# Design review: a minibinder for a putative gamma-glutamylcyclotransferase

The target is a putative gamma-glutamylcyclotransferase from Gammaproteobacteria.

Target sequence: MSDHLFCYGTLMEPRVLQMVTGKDFTLQDATLIGYSRYLVKGADYPGVVQNPAGETVGKLCLGVTASHLKALDRFEGDLYRRQLVKVKGHLGRTVNAWCYIVPRRAAMRLTKQEWMLEDYRVQFMKRYNIPLLP

Starting binder sequence: MSRQEEIRELIEDSLAHFGVSGVSVYFNGDSVVLVSSLVHLEVDVRGRAGESEEQVADAVMERFFVVLQEAEEREAAAQ

In silico complex, binder last:
């Protein structure tokens, strides 16, 4: 079982990840190949969906336990499916990581708008009642 | 541009946006047809005359992705 999690949305913010799991993680840069990240219709958070031409830059979280995954499963809800994916990590090495993907059957739950952290951080941090720090 | 042409273009734009290639999209009468090596989907859109072209295209694409995923799962299971 992989102890890696690929984060591409609100979980890239360490304080959101801490809120959900109860643990502070150090995140590393990583890239998910073959998936595109889009805003979820009516939301401030994204989903990734299979796209052979797609590439999603995100973060790799190490040392994730089964207990953390249970909390994450509850947090993410039923739009997403937790699935092992191949991620290009540090120095271009490929690793297996858990990722919350939007199944292709649910692709129309996404807009065609790319989601970027900097565009939505203030909005979702407010929604989670997490104060923004300088 | 006719309603059918706009619907077809919106469907083709959506396929391209989600990286789906190899799909032919055309009308057969009042039905839009999406055909690839894995999928043959025909959707009668007469009952959607009160919806915008975008709404119709989105509804067709929703059905297409369900059928596409089912077809891909059958292919994977057969290997």
């Amino acid at each position: 079982m992989s102890d890696h999690l690929f984060c591409y949305g609100t979980l890239m913010e360490p304080r959101v990840l801490q809120m959900v799991t109860g643990k502070d993680f150090t995140l590393q840069d990583a890239t998910l190949i073959g998936y595109s990240r889009y805003l979820v219709k009516g939301a401030d958070y994204p989903g990734v969906v299979q796209n052979p031409a797609g590439e999603t830059v995100g973060k790799l979280c190490l040392g994730v336990t089964a207990s953390h995954l249970k909390a994450l499963d509850r947090f993410e809800g039923d739009l997403y499916r937790r699935q092992l994916v191949k991620v290009k990590g540090h120095l271009g090495r490929t690793v297996n990581a858990w990722c919350y993907i939007v199944p292709r059957r649910a692709a129309m739950r996404l807009t065609k708008q790319e989601w970027m952290l900097e565009d939505y951080r203030v909005q979702f941090m407010k929604r989670y009642n997490i104060p923004l720090l300088p | 541009m006719s309603r059918q042409e706009e619907i077809r273009e919106l469907i083709e734009d959506s396929l391209a946006h989600f990286g789906v290639s190899g799909v032919s999209v055309y009308f057969n009468g009042d039905s839009v047809v999406l055909v690839s090596s894995l999928v043959h989907l025909e959707v009668d859109v007469r009952g959607r005359a009160g919806e915008s072209e975008e709404q119709v295209a989105d509804a067709v694409m929703e059905r297409f992705f369900v059928v596409l995923q089912e077809a891909e799962e059958r292919e994977a299971a057969a290997q």

All structures and binding outcomes here are computed predictions, and none has been tested by experiment.

## Candidate 1

The binder substitutions are Ser14 to Gly, Glu62 to Trp and Phe65 to Ala. Ser14, in helix 1, grazes target Met108 and Lys112. In helix 2, Glu62 rests on target Met108, and Phe65 covers target Arg104, Arg105, Ala107 and Met108.

With these changes, predicted association seems to deteriorate sharply, and no reliable bound arrangement emerges. Removing the broad aromatic contact is a plausible cause, though the other substitutions may contribute.

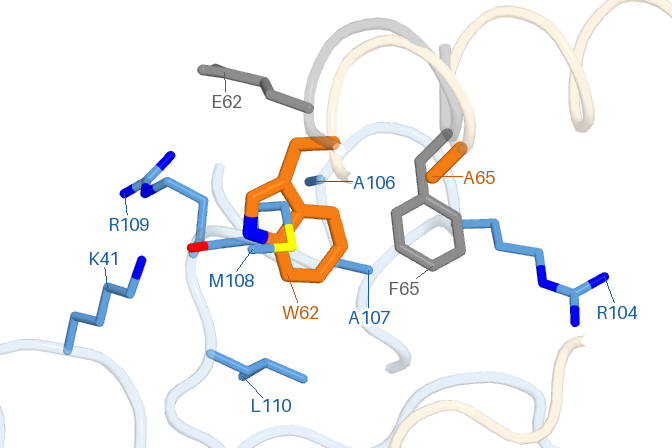
Phe65 to Ala and Glu62 to Trp, overlaid on the earlier pose near target Arg104, Ala107 and Met108, with old side chains gray, new ones orange and target residues blue. Each close-up shows one of several predicted models, with close polar atoms joined by dashes; the discussion ignores those that don't recur across predictions.

## Candidate 2

Phe18 to Leu accompanies Glu62 to Asp. Phe18, in helix 1, lies against target Tyr38 and Val49, while Glu62 meets target Met108.

The pair likely makes a far looser binder than the baseline, and the prediction finds no dependable placement. Leucine stays hydrophobic but may not replace a flat ring, and aspartate has less reach than glutamate.

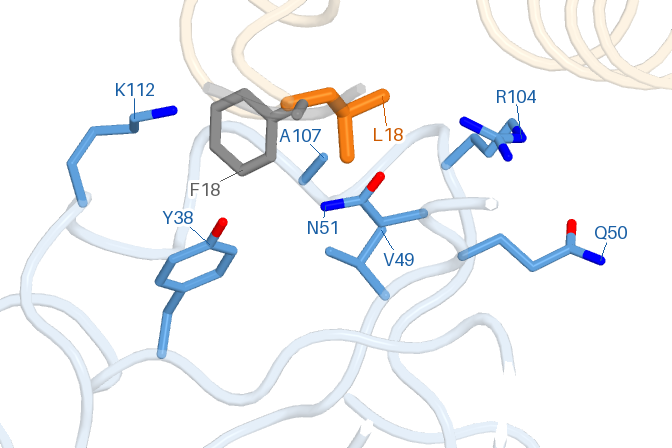
Phe18 to Leu beside target Tyr38 and Val49.

## Candidate 3

This candidate combines Gly19 to Lys with Phe65 to Leu. Gly19, in a loop, brushes target Asn51, Pro52 and Arg104. Phe65 occupies the patch around target Ala107.

The predicted verdict is strongly unfavorable, with no convincing complex. Hydrophobicity alone may be insufficient at position 65, or the loop may need glycine's flexibility.

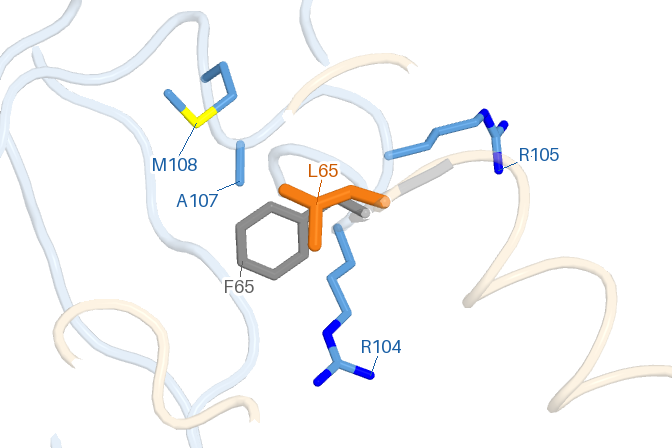
Phe65 to Leu beside target Arg104, Arg105, Ala107 and Met108.

## Candidate 4

Ser14 to Thr accompanies Gln69 to Asp. Ser14 only skims target Met108 and Lys112. Gln69, in helix 2, leans on target Arg105 and hydrogen-bonds to the target backbone at Arg104 and Arg105.

This binder is predicted to bind more strongly and becomes the baseline. Thr14 settles against target Met108 and Lys112, hydrogen-bonding to the lysine. Asp69 trades the backbone bonds for a salt bridge to target Arg105, and Phe18 gains contact with target Ala107. The added methyl group and the charge pairing may both help.

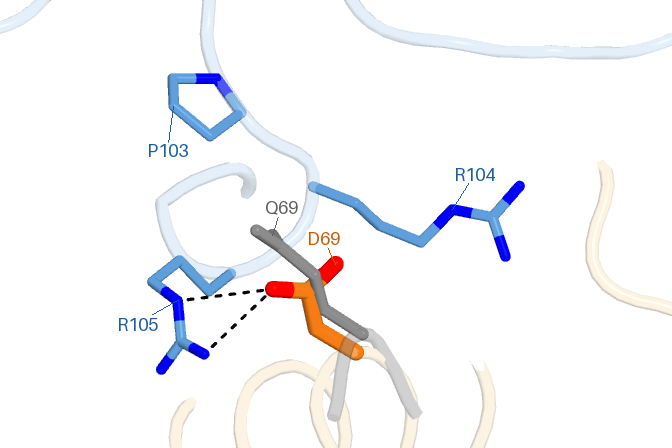
Gln69 to Asp beside target Arg104 and Arg105.

## Candidate 5

Gly19 to Trp comes with Asp69 to Gln. Gly19 scarcely reaches target Asn51 and Pro52, whereas Asp69 pairs with target Arg105.

With these substitutions, modelled association seems to weaken. Trp19 lies on target Ser36, Tyr38 and Asn51, and Gln69 recovers its backbone bonds at the cost of the salt bridge. Thr14 loses its packing against target Lys112, and binder His17 loses its backbone hydrogen bond to target Tyr38. These losses apparently outweigh the new surface.

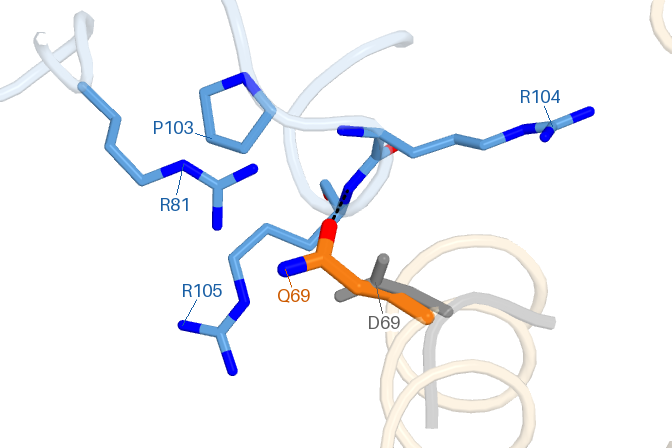
Asp69 to Gln beside target Arg104 and Arg105.

## Candidate 6

Gly19 to Pro alters the loop that skirts target Asn51 and Pro52. Phe65 to Val replaces the ring lying over target Ala107 and Met108.

The pair is expected to make a much looser binder, and no trustworthy pose appears. Proline restricts the backbone, while valine is short and poorly suited to helices, so either could be responsible.

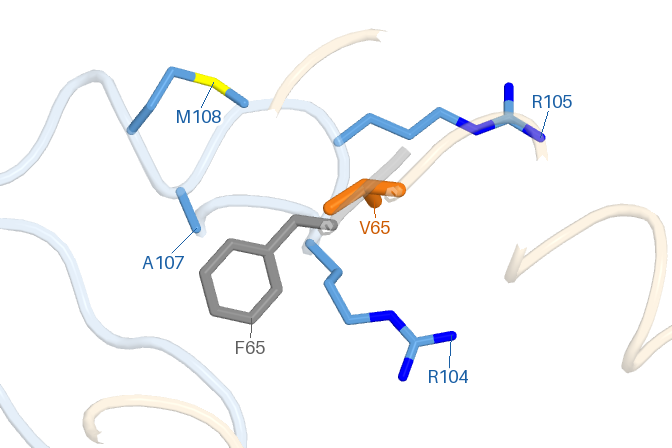
Phe65 to Val near target Arg104, Arg105, Ala107 and Met108.

## Candidate 7

Phe65 to Asp and Leu68 to Val both lie in helix 2. Each original residue touches target Arg104, and Phe65 extends to target Arg105, Ala107 and Met108.

The computed verdict is heavily unfavorable, with the binder's position left uncertain. Despite the nearby arginines, this spot probably suits nonpolar packing better than a carboxylate. Shortening Leu68 may compound the loss.

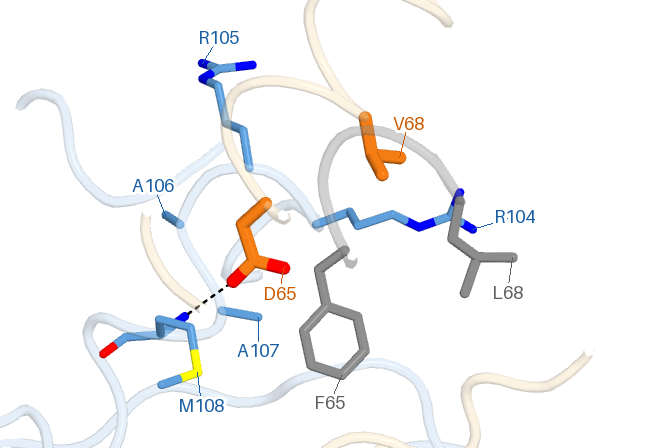
Phe65 to Asp and Leu68 to Val near target Arg104 and Met108.

## Candidate 8

The substitutions are His17 to Met in helix 1, and Met61 to Trp and Glu72 to Tyr in helix 2. His17 makes backbone hydrogen bonds to target Tyr38 and Asn51 and touches target Lys112. Met61 contacts target Met108, and Glu72 forms a salt bridge with target Arg104.

This binder is predicted to bind far more weakly than the baseline and has no reliable placement. Lost charge pairing, tryptophan crowding and removal of the histidine ring are all possible causes.

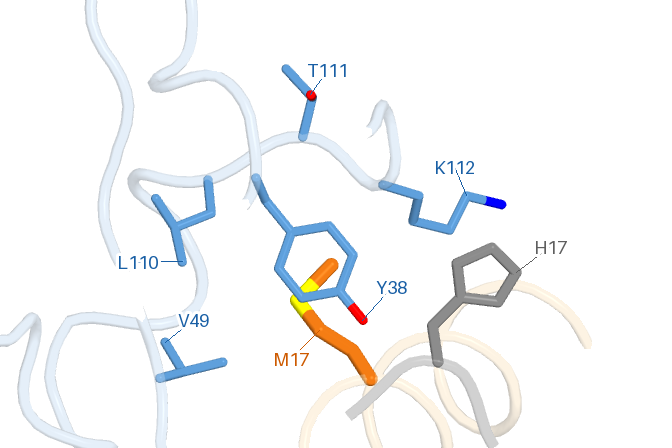
His17 to Met beside target Tyr38 and Lys112.

## Candidate 9

Val66 to Gln joins Glu72 to Trp in helix 2. Val66 grazes target Arg105, and Glu72 pairs with target Arg104.

With both changes, predicted association seems to fall steeply. Gln66 remains peripheral, while Trp72 lies against target Arg104 without a salt bridge. This suggests that packing cannot replace the negative charge at position 72, although that substitution is not isolated.

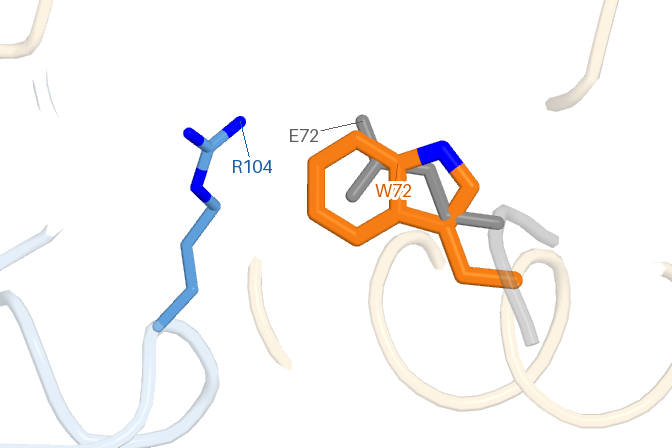
Glu72 to Trp beside target Arg104.

## Candidate 10

Gly19 to Asp accompanies Phe65 to Arg. Gly19 lightly touches target Asn51 and Pro52, and Phe65 spans target Arg104, Arg105, Ala107 and Met108.

The changes likely make a far looser binder, with no credible complex predicted. Arg65 would bring positive charge beside the target's arginines, so repulsion may add to the loss of the ring and any loop strain.

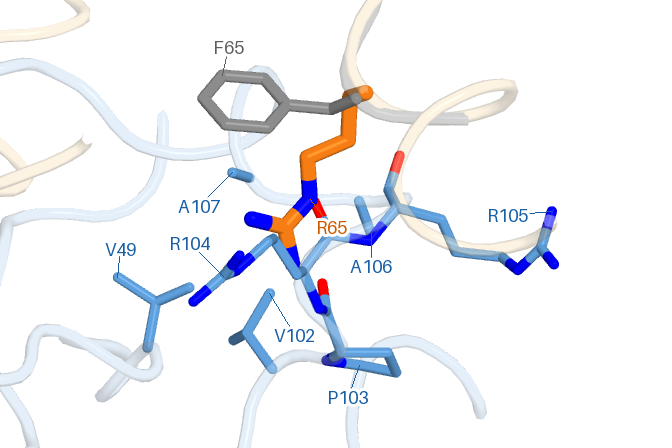
Phe65 to Arg, overlaid on the earlier pose near target Arg104, Arg105 and Ala107.

## Candidate 11

This candidate carries Gly19 to Arg, Asp58 to Ser and Phe65 to Ile. Gly19 borders target Asn51 and Pro52. Asp58, in helix 2, forms a salt bridge with target Lys41 and, like Phe65, touches target Met108.

The predicted verdict is very unfavorable, and the binding geometry is unresolved. The result fits a need for phenylalanine at position 65, though the accompanying changes prevent firm attribution.

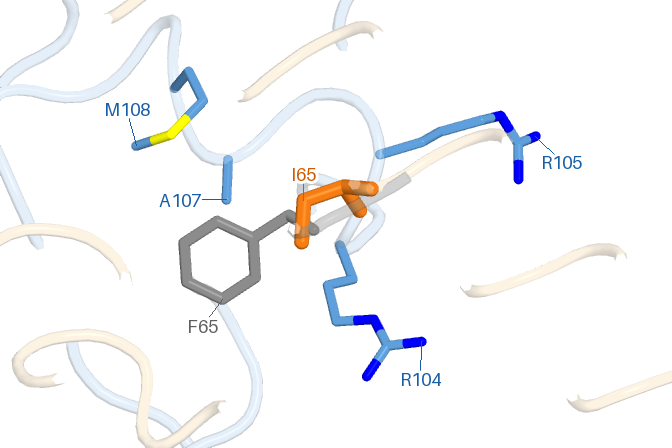
Phe65 to Ile near target Arg104, Arg105, Ala107 and Met108.

## Candidate 12

Ile11 to Met and Leu15 to Ser in helix 1 accompany Arg63 to Glu in helix 2. None of the original residues contacts the target consistently.

This binder is predicted to bind more strongly, so all three substitutions join the baseline. The new residues also lack steady contacts, but binder Asp69 and Glu72 now nestle against target Arg104. Direct contacts at the substituted sites do not explain the gain; a shift in how the helices sit might.

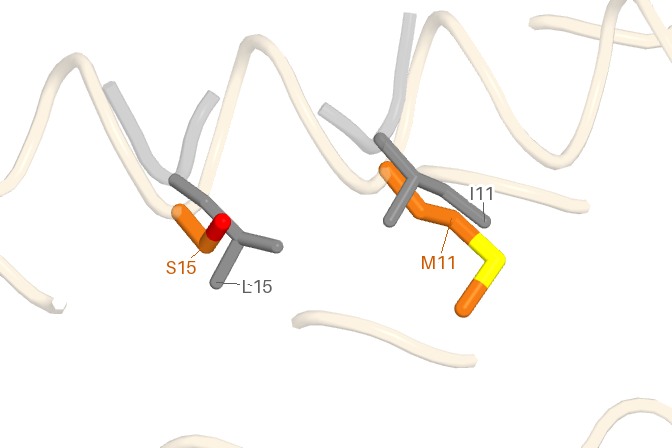
Ile11 to Met and Leu15 to Ser, with no target residue close enough to draw.

## Candidate 13

Gly19 to Phe comes with Asp58 to His. Gly19 skims target Asn51 and Pro52, and Asp58 rests against target Met108.

With this pair, computed association seems to deteriorate greatly, leaving no dependable pose. Bulk at position 19 is an incomplete explanation, since candidate 5 keeps a pose with tryptophan there. His58 may share the responsibility.

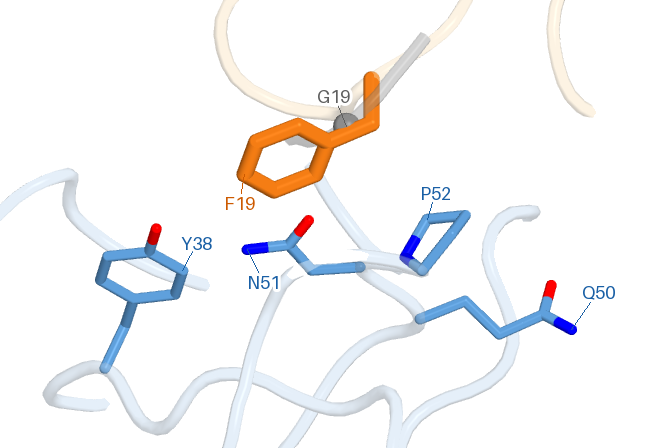
Gly19 to Phe near target Tyr38, Asn51 and Pro52.

## Candidate 14

Asp58 to Glu, Glu62 to Ala and Glu70 to Asp all fall in helix 2. Asp58 and Glu62 touch target Met108, while Glu70 has no regular target partner.

The set is expected to make a looser binder than the baseline. Glu58 and Ala62 still meet target Met108, and Glu58 and Asp70 form salt bridges with target Lys41 and Arg105, respectively. However, binder Glu73 loses its bridge to that arginine, and Asp69 and Glu72 lose their packing against target Arg104. The new charge pairs apparently do not compensate.

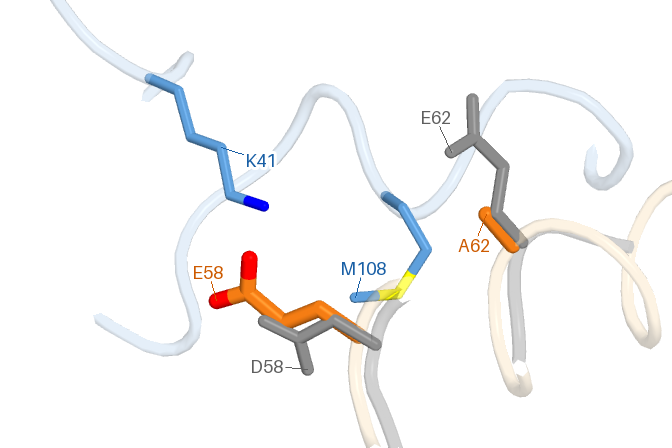
Asp58 to Glu and Glu62 to Ala beside target Lys41 and Met108.

## Candidate 15

The substitutions are Thr14 to Phe, Val66 to Leu and Asp69 to Glu. Thr14 touches target Met108 and hydrogen-bonds to target Lys112. Val66 leans on target Arg105, while Asp69 pairs with that arginine and contacts target Arg104.

The modelled verdict is strongly unfavorable, without a convincing bound structure. Phenylalanine lacks threonine's hydroxyl, and all three larger side chains could disturb a close fit.

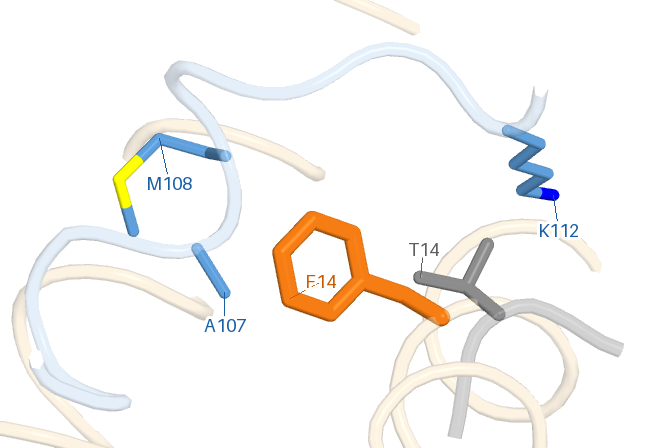
Thr14 to Phe near target Ala107, Met108 and Lys112.

## Candidate 16

Asp13 to Glu, in helix 1, joins His17 to Met and Gly19 to Leu. Asp13 forms a salt bridge with target Lys112. His17 touches and hydrogen-bonds with target Tyr38 and Lys112, and Gly19 brushes target Asn51 and Pro52.

This binder is predicted to bind much more weakly. Leu19 covers target Gln50, Asn51 and Pro52, while Asp58 and Asp69 gain salt bridges to target Lys41 and Arg104, respectively. But Glu13 merely touches target Lys112, Met17 retains only packing with target Tyr38, and Thr14 loses its contacts. Disruption of the polar network around the target's Lys112 probably dominates.

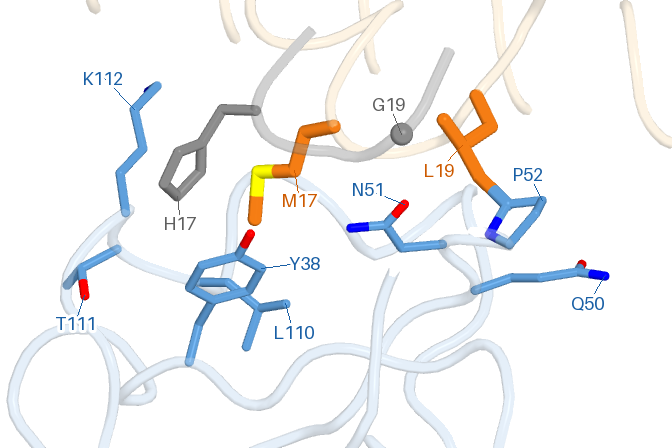
His17 to Met and Gly19 to Leu near target Tyr38, Asn51, Pro52 and Lys112.

## Best design and target preferences

Candidate 12 is the best overall and is predicted to bind far better than the starting design. It carries Ile11 to Met, Ser14 to Thr, Leu15 to Ser, Arg63 to Glu and Gln69 to Asp.

Final binder sequence: MSRQEEIRELMEDTSAHFGVSGVSVYFNGDSVVLVSSLVHLEVDVRGRAGESEEQVADAVMEEFFVVLDEAEEREAAAQ

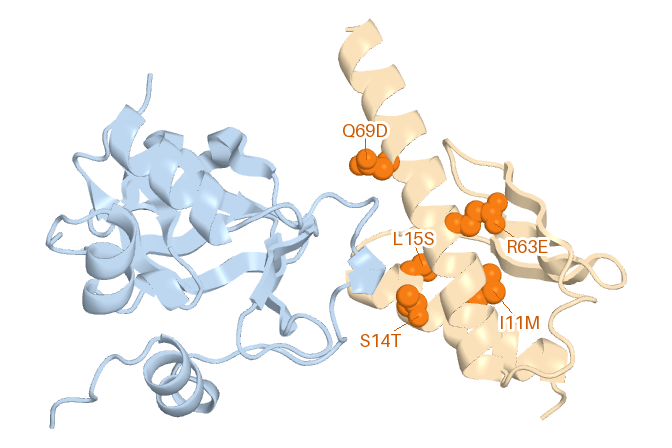
The final complex, with the target pale blue, the binder pale orange and side chains that differ from the start as orange spheres.

The predictions favor two aromatic anchors. Binder Phe18 sits against target Tyr38, Val49, Ala107 and Leu110, and binder Phe65 against target Arg104, Ala107 and Met108. Every candidate replacing either loses a reliable pose, though each also carries other substitutions. Binder Asp58, Met61 and Glu62 add packing around target Met108.

Around this core, they favor acidic side chains facing the target's arginines: Asp69 pairs with target Arg105, Glu72 with target Arg104, and Glu73 with target Arg81 and Arg105. Binder Val66 and Leu68 supply nonpolar contact alongside. Target Lys112 appears best served by polar partners, namely binder Asp13, Thr14 and His17. Binder Met11, Ser15 and Glu63 are favored as a group despite having no steady target contact.

The predictions argue against shrinking or charging the anchors, and against trading established polar contacts for bulk or for salt bridges elsewhere. They also favor keeping binder Gly19, since every candidate replacing it fares worse, although that change never occurs alone.